Sequence changes in a minibinder designed against an archaeal glycosyltransferase

Target glycosyltransferase: MRKKDKIIAVIPAYNEEKTIKKVIKETSKYVDEIIVVNDGSKDATLKEVSETNAITVSHIVNMGLGFTLATGCEAAIKRGASIIIHVDGDGQHSSTEIPKLVKALVDNGLDIVFGSRPQDKTMPFVKRLGNETIYQMSKFMFKIDVKDTQTGFRCFRANVYDKIKWKSSRYAVASEIVKNVGINKLKYKEVEVKTIYLDNYKGTTIIDGAKIGFDMILWRLGIC

Starting binder, the initial template: KDKNIEVYAPVDPDNIKEQLKLMVKQVKELVKNVKGFDKEEVFKKIDKLVEEFDDDDDDDDDDLYFEYDEDDHSVSLTYKDNILTIEITFYN

Predicted structure:
């Protein structure tokens, strides 16, 4: 079934020394190739990656998540990917869910599948309200119904990369991808996946959430 | 079989030689576990090329470029869209 599709995982890494090696090892079970993009890490991330068989692309300075994912996607396309999977380097996603995302993509003829995190009951109320606000903004402004707009776990056809690609260099990338799927009317699905919550939340801060909300207003007004 | 490594830097025109040295340092880290090659000789050659790089060569070419290809490895340095790239491949 999968023999016709080359599946390449793109794993962005910035200061993930504790988790990146395990994420690579577990992801390797479900994909044809792994591209790790080191984004100017200051810790031992690069050393840990060098001990694996992952294809490695390295930025000598931190250029931001958006640039990091773009570098990885362009490398994956150059290597002949037909399906690209974004997997976070922090170990919050179970790589055992990758077949579920791929199956949803292929069986339903979709352009992109988002791996939705279940609601974290331990998440502070302010963050939950912020996430709900961003979701409602995306639904209203861009006509896309993706509840977890901030997910980094995505599976998509390589040939739609040009329609989802983003200009954001930092944390607005996830929301910008969701916006682009909506405005380009791509075929999508959101699929719930297991999430491993670590002691500290990683991801959008309250300040970053406010910046994303502002960017969505600018996107709706046509300024960006 | 083949081991391919790419290291990228946004160009800093005032510090290109220092950037190249940092990029080579990252290449060295990324290939430290590659076996079957005289890495010391490979990097001696790369380090020499970096030291001989002339930042004053601005003769209208945006492609900052050296490359060489040996029986067991290849190295290139390219410049495109304000990004420096060092690529090294060890052939198996």
């Amino acid at each position: 079934m999968r023999k016709k599709d080359k599946i390449i995982a793109v794993i962005p890494a910035y200061n993930e020394e504790k988790t990146i090696k395990k994420v690579i090892k577990e992801t390797s079970k479900y994909v044809d190739e792994i591209i790790v993009v080191n984004d100017g890490s200051k810790d031992a991330t690069l050393k840990e990656v060098s001990e694996t068989n992952a294809i490695t692309v390295s930025h000598i300075v931190n250029m931001g998540l958006g640039f990091t994912l773009a570098t990885g996607c362009e490398a994956a396309i150059k290597r002949g990917a037909s399906i690209i999977i974004h997997v976070d380097g922090d170990g919050q996603h179970s790589s055992t869910e990758i077949p579920k995302l791929v199956k949803a993509l292929v069986d339903n003829g979709l352009d992109i599948v988002f791996g939705s995190r279940p609601q974290d009951k331990t998440m502070p109320f302010v963050k939950r309200l912020g996430n709900e606000t961003i979701y409602q903004m995306s639904k209203f402004m861009f006509k896309i119904d993706v509840k977890d707009t901030q997910t980094g776990f995505r599976c998509f056809r390589a040939n739609v990369y040009d329609k989802i690609k983003w200009k954001s260099s930092r944390y607005a990338v996830a929301s910008e991808i969701v916006k682009n799927v909506g405005i380009n009317k791509l075929k999508y699905k959101e699929v719930e996946v297991k999430t491993i919550y670590l002691d500290n939340y990683k991801g959008t801060t309250i300040i970053d959430g406010a910046k994303i909300g502002f960017d969505m207003i600018l996107w709706r007004l046509g300024i960006c | 079989k083949d081991k391919n490594i790419e290291v990228y830097a946004p160009v800093d025109p005032d510090n290109i030689k220092e950037q190249l040295k940092l990029m080579v340092k990252q290449v060295k880290e990324l290939v430290k576990n590659v076996k079957g090659f005289d890495k010391e000789e490979v990097f001696k050659k790369i380090d020499k090329l970096v030291e001989e790089f002339d930042d004053d060569d601005d003769d209208d070419d945006d492609d900052l470029y050296f490359e060489y290809d040996e029986d067991d490895h290849s190295v290139s340095l390219t410049y495109k869209d304000n990004i420096l790239t060092i690529e090294i491949t060890f052939y198996n």

None of these binders was made or assayed, so all structures and effects on binding are predictions.

(1) The first variant combined V7I, L22M and Q26S. Val7, in the binder's first strand, and Leu22, in its first helix, only grazed the target, whereas helix residue Gln26 packed against target Leu46 and Ile60 and hydrogen-bonded to Ser58. The variant ranked far lower and could not be placed reliably on the target. Serine may be too short to replace the Gln26 contacts, although that change was not tested alone.

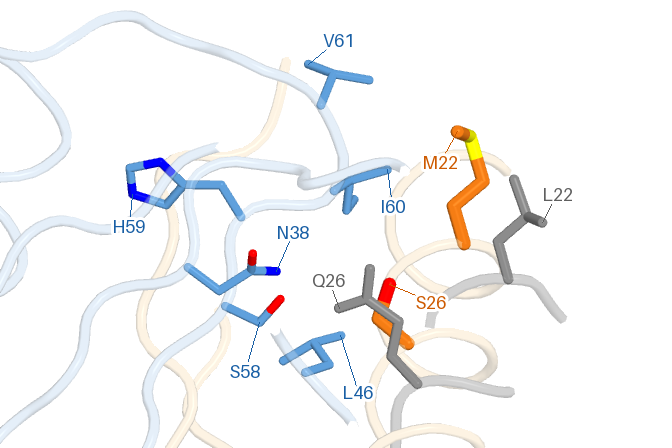
Q26S and L22M near target Leu46, Ser58 and Ile60, with old side chains gray, new ones orange and target residues blue. Dashes in these pictures mark polar contacts in a single prediction; the description keeps to bonds found in a majority of the models.

(2) P10I replaced a first-strand proline that lay against target Val61 and Met63. Predicted binding was essentially unchanged, and the template was retained. Ile10 kept Met63 and exchanged Val61 for Phe67, probably an even trade of hydrophobic contacts. Elsewhere, binder Lys3 and Asn33 gained contacts, while binder Glu6 lost its salt bridge to target Lys78.

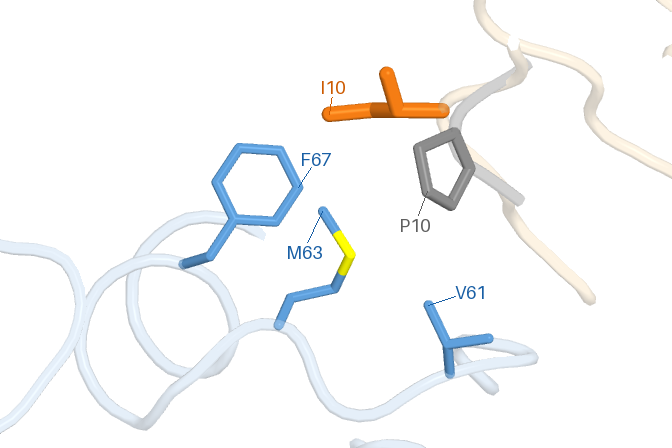
P10I with target Val61, Met63 and Phe67.

(3) I5F, E6D and K32I were introduced together. Ile5 brushed target Thr56, and Lys32, in the helix, had no steady contact. Glu6 formed a backbone hydrogen bond with target Ser58 as well as the Lys78 salt bridge. The combination was predicted to impair binding and gave no dependable pose. Aspartate favors strands less than glutamate does and may have disturbed the backbone pairing, but the other changes could also be responsible.

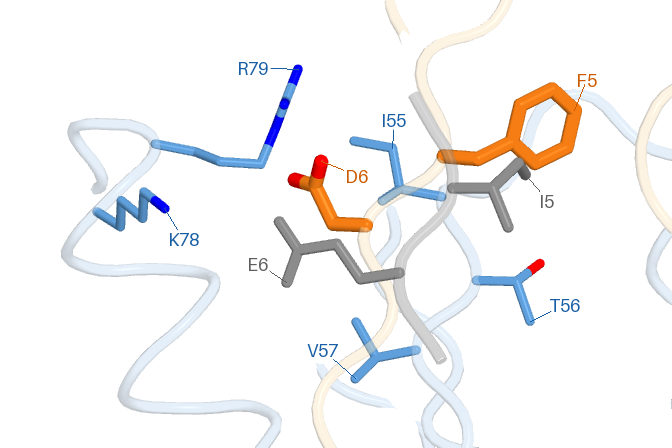
E6D and I5F near target Ile55, Thr56, Val57, Lys78 and Arg79.

(4) Q19V altered a helix residue that only just reached target Ile60. This variant ranked level with the template and was not adopted. Val19 made no lasting contact, suggesting a peripheral position. Binder Lys3, Val7 and Asn33 picked up contacts, and the Glu6 salt bridge again disappeared without a net penalty.

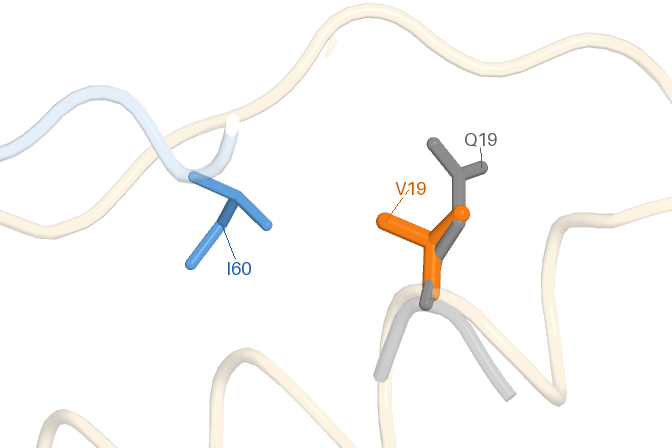
Q19V with target Ile60.

(5) The next changes were V7L, E29Y and N33L. Along the helix, Glu29 rested on target Leu46 and Lys47, and Asn33 lightly touched Ser50 and Glu51; Val7 grazed Ser58 and Ile60. The variant was predicted to bind worse, and its placement was uncertain. Bulkier side chains may have crowded the facing target helix, though no single cause was established.

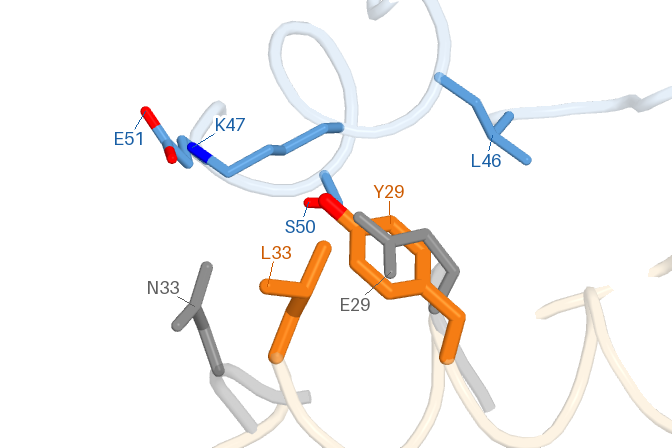
E29Y and N33L overlaid on the template's pose, with target Leu46, Lys47, Ser50 and Glu51.

(6) E6L, Q19L and N33E changed the strand residue that engaged target Ser58 and Lys78, along with two helix residues in marginal contact. Together they were predicted to destabilize the complex, and no convincing pose emerged. Glu33 might have been repelled by target Glu51. Loss of the Lys78 salt bridge was a less likely explanation, since variants 2 and 4 had tolerated it.

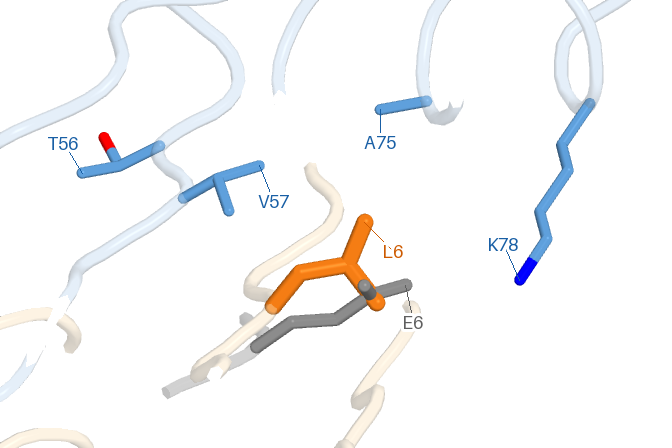
E6L with target Thr56, Val57, Ala75 and Lys78.

(7) E6I, V7I and Y8I placed three consecutive isoleucines in the first strand. Beside Glu6, with its Ser58 and Lys78 contacts, and the lightly engaged Val7, Tyr8 had packed on target Val57 and His59 and formed backbone hydrogen bonds with Ser58 and Ile60. The variant ranked higher and became the template. Ile6 paired with the backbone of both target Thr56 and Ser58 and packed on Val57, while Ile7 settled against Ile60. Ile8 kept the backbone bonds but not the tyrosine's packing; binder Gln26 also lost contact with target Ile60, and binder Leu30 with target Thr56. Isoleucine favors strands and suits a hydrophobic surface, so the set probably reinforced pairing with the target strand, although individual contributions were unresolved.

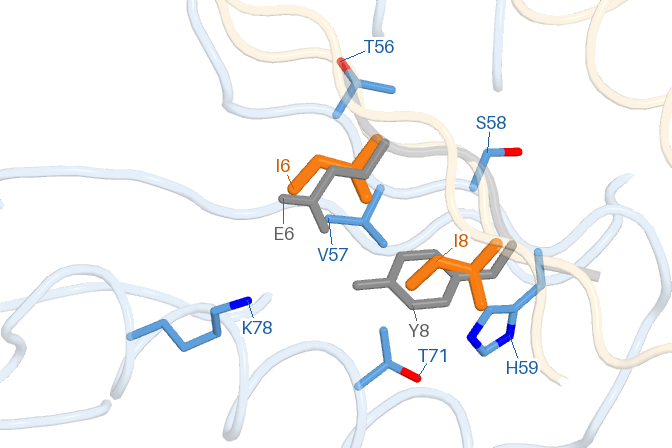
Y8I and E6I with target Thr56, Val57, Ser58, His59, Thr71 and Lys78.

(8) I6V, I7L and L22K were applied to this template, in which Ile6 packed on target Val57, Ile7 packed on Ile60, and Leu22 skimmed Ile60. Binding was predicted to worsen, with no well-defined pose. Valine offers less surface for packing, and leucine is less inclined to form strands than isoleucine. Either could have mattered, as could the new charge near target Ile60.

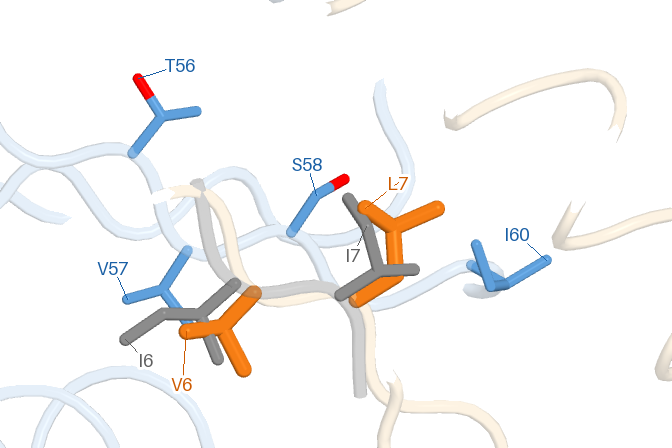
I6V and I7L with target Thr56, Val57, Ser58 and Ile60.

(9) A9R exchanged a first-strand alanine that sat against target Ile60. This single change was predicted to destabilize the complex severely and left the binder without a credible placement. A long, charged side chain probably could not fit where a methyl group had met the hydrophobic Ile60.

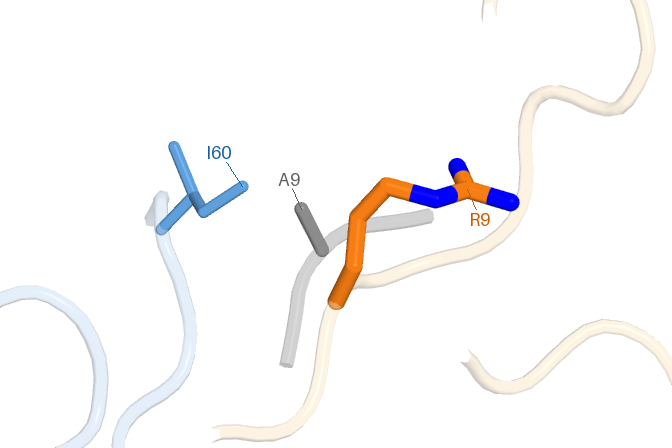
A9R with target Ile60.

(10) N4V lay near the start of the same strand. Asn4 packed on target Ile55, paired with the Thr56 backbone and hydrogen-bonded to Arg79. A large improvement in binding was predicted, and the change was carried forward. Val4 gave up the Arg79 bond but preserved the other two contacts, while binder Pro10 and Gln26 regained packing on target Val61 and Ile60, respectively. Valine's strand preference and its hydrophobic match to Ile55 likely outweighed the lost polar interaction.

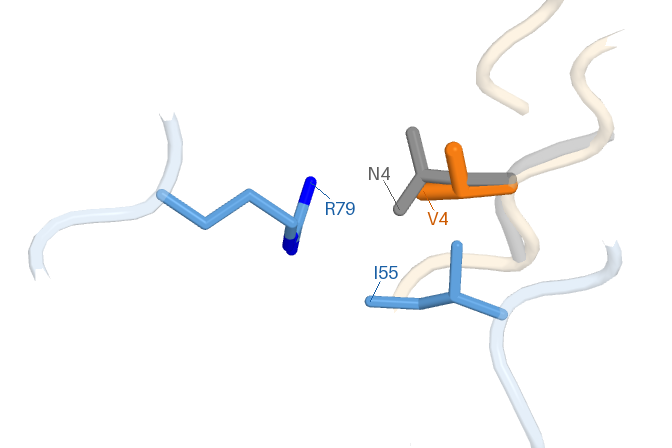
N4V with target Ile55 and Arg79.

(11) Q26R replaced the helix glutamine that lay against target Leu46 and Ile60 and hydrogen-bonded to Ser58. The variant ranked below the template. Arg26 made only glancing contact with the two hydrophobic residues and lost the hydrogen bond. Together with variant 1, this suggested that the site suits a neutral polar side chain of glutamine's length.

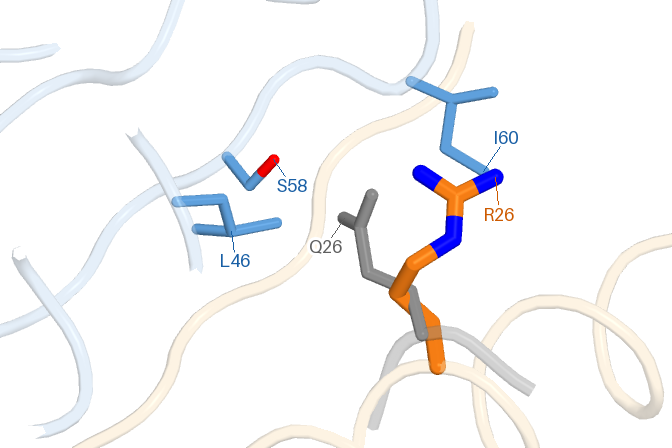
Q26R with target Leu46, Ser58 and Ile60.

(12) L30A, D57Y and N92Q were combined. Leu30, in the helix, packed on target Leu46, whereas the binder's loop residues Asp57 and Asn92 had no persistent target contact. The variant was predicted to bind better and replaced the template. Ala30 still touched Leu46, and both loop positions stayed clear of the target. Binder Lys3 gained packing on target Ser50 and hydrogen bonds to the Val49 and Ala54 backbone, while binder Ile7 and Pro10 lost packing on Ile60 and Val61, respectively. The smaller residue at position 30 may have made room for Lys3, but effects of the loop changes could not be excluded.

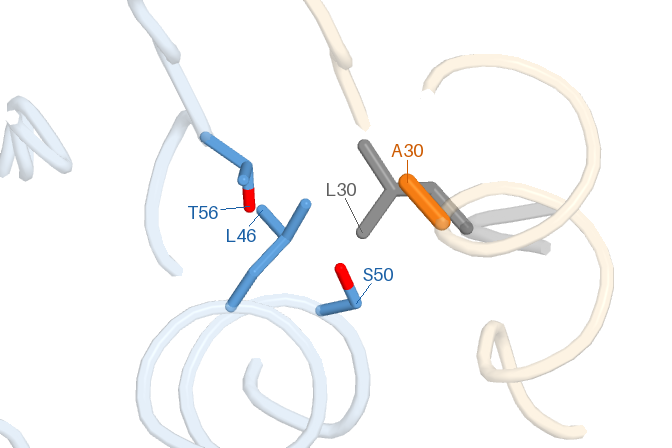
L30A with target Leu46, Ser50 and Thr56.

(13) N33A shortened a helix residue that now rested on target Lys47. It was predicted to stabilize the complex and was kept. Ala33 packed against both Lys47 and Ser50. Alanine is small and strongly favors helices, so it probably let the two helices fit more snugly, consistent with the lower ranking of variants carrying leucine or glutamate here.

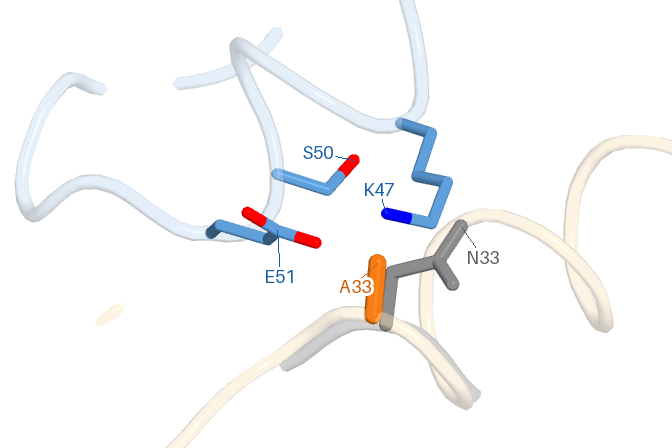
N33A with target Lys47, Ser50 and Glu51.

(14) Q19D put a negative charge at the helix position that grazed target Ile60. The ranking hardly moved, and the template stood. Asp19 was equally marginal, again suggesting that this position contributed little.

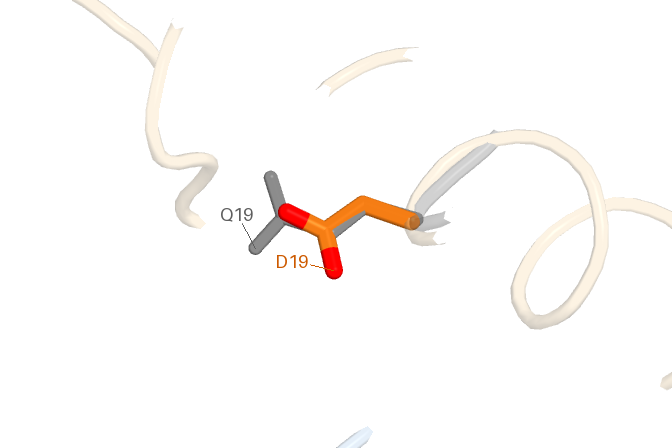
Q19D, with no target residue near enough to be shown.

(15) K17E and L22E in the first helix were paired with S76T in the third strand; none of the original residues was in steady contact with the target. No appreciable effect on binding was predicted, and the changes were dropped. The new side chains also stayed off the interface, which probably explained the neutral result. Binder Gln26 gained a hydrogen bond to the target Ile60 backbone, and binder Lys35 lost both its packing on target Glu51 and its unfavorable proximity to target Lys21.

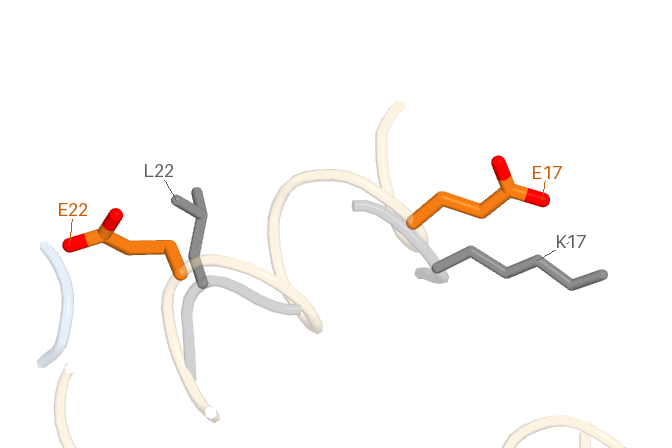
L22E and K17E, with no target residue near enough to be shown.

Variant 13 was the best design overall, ranking far above the starting binder with a confidently predicted interface. It carried N4V, E6I, V7I, Y8I, L30A, N33A, D57Y and N92Q.

Final binder: KDKVIIIIAPVDPDNIKEQLKLMVKQVKEAVKAVKGFDKEEVFKKIDKLVEEFDDDYDDDDDDLYFEYDEDDHSVSLTYKDNILTIEITFYQ

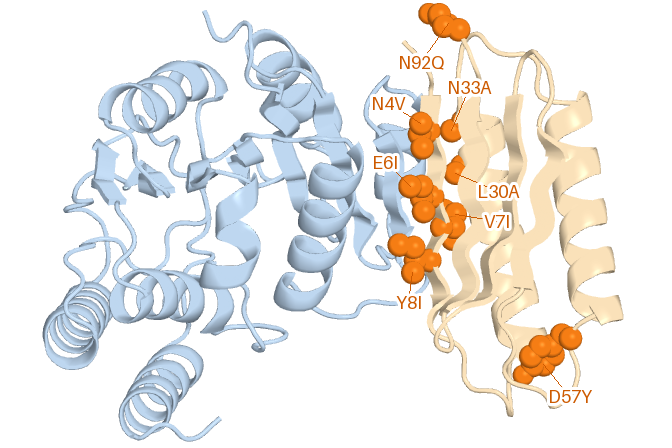
The final complex, with the target pale blue, the binder pale orange and side chains differing from the start as orange spheres.

The predictions favored a binder strand paired with target Thr56, Ser58 and Ile60 through the backbone of positions 4, 6 and 8. Branched hydrophobic residues suited these positions: in the final model, Val4 packed on target Ile55, Ile6 on Val57, and Ile8 on Val57 and His59. Side-chain bonds to target Lys78 and Arg79 were dispensable. At one end of the strand, binder Lys3 hydrogen-bonded to target Thr56 and the backbone of Val49, Ser50, Thr52 and Ala54. At the other, binder Ala9 and Met23 lay against target Ile60, and either proline or isoleucine at position 10 covered Met63.

On the binder helix, the models favored Gln26 for its contacts with target Leu46, Ser58 and Ile60, and small residues at position 33 and possibly 30, facing target Leu46, Lys47 and Ser50. Positions 17, 19 and 22 appeared tolerant. The clearest change to avoid was arginine at position 9 or 26. Serine at 26, leucine at 7 and larger residues at 33 were also suspect, although they were examined only in combinations.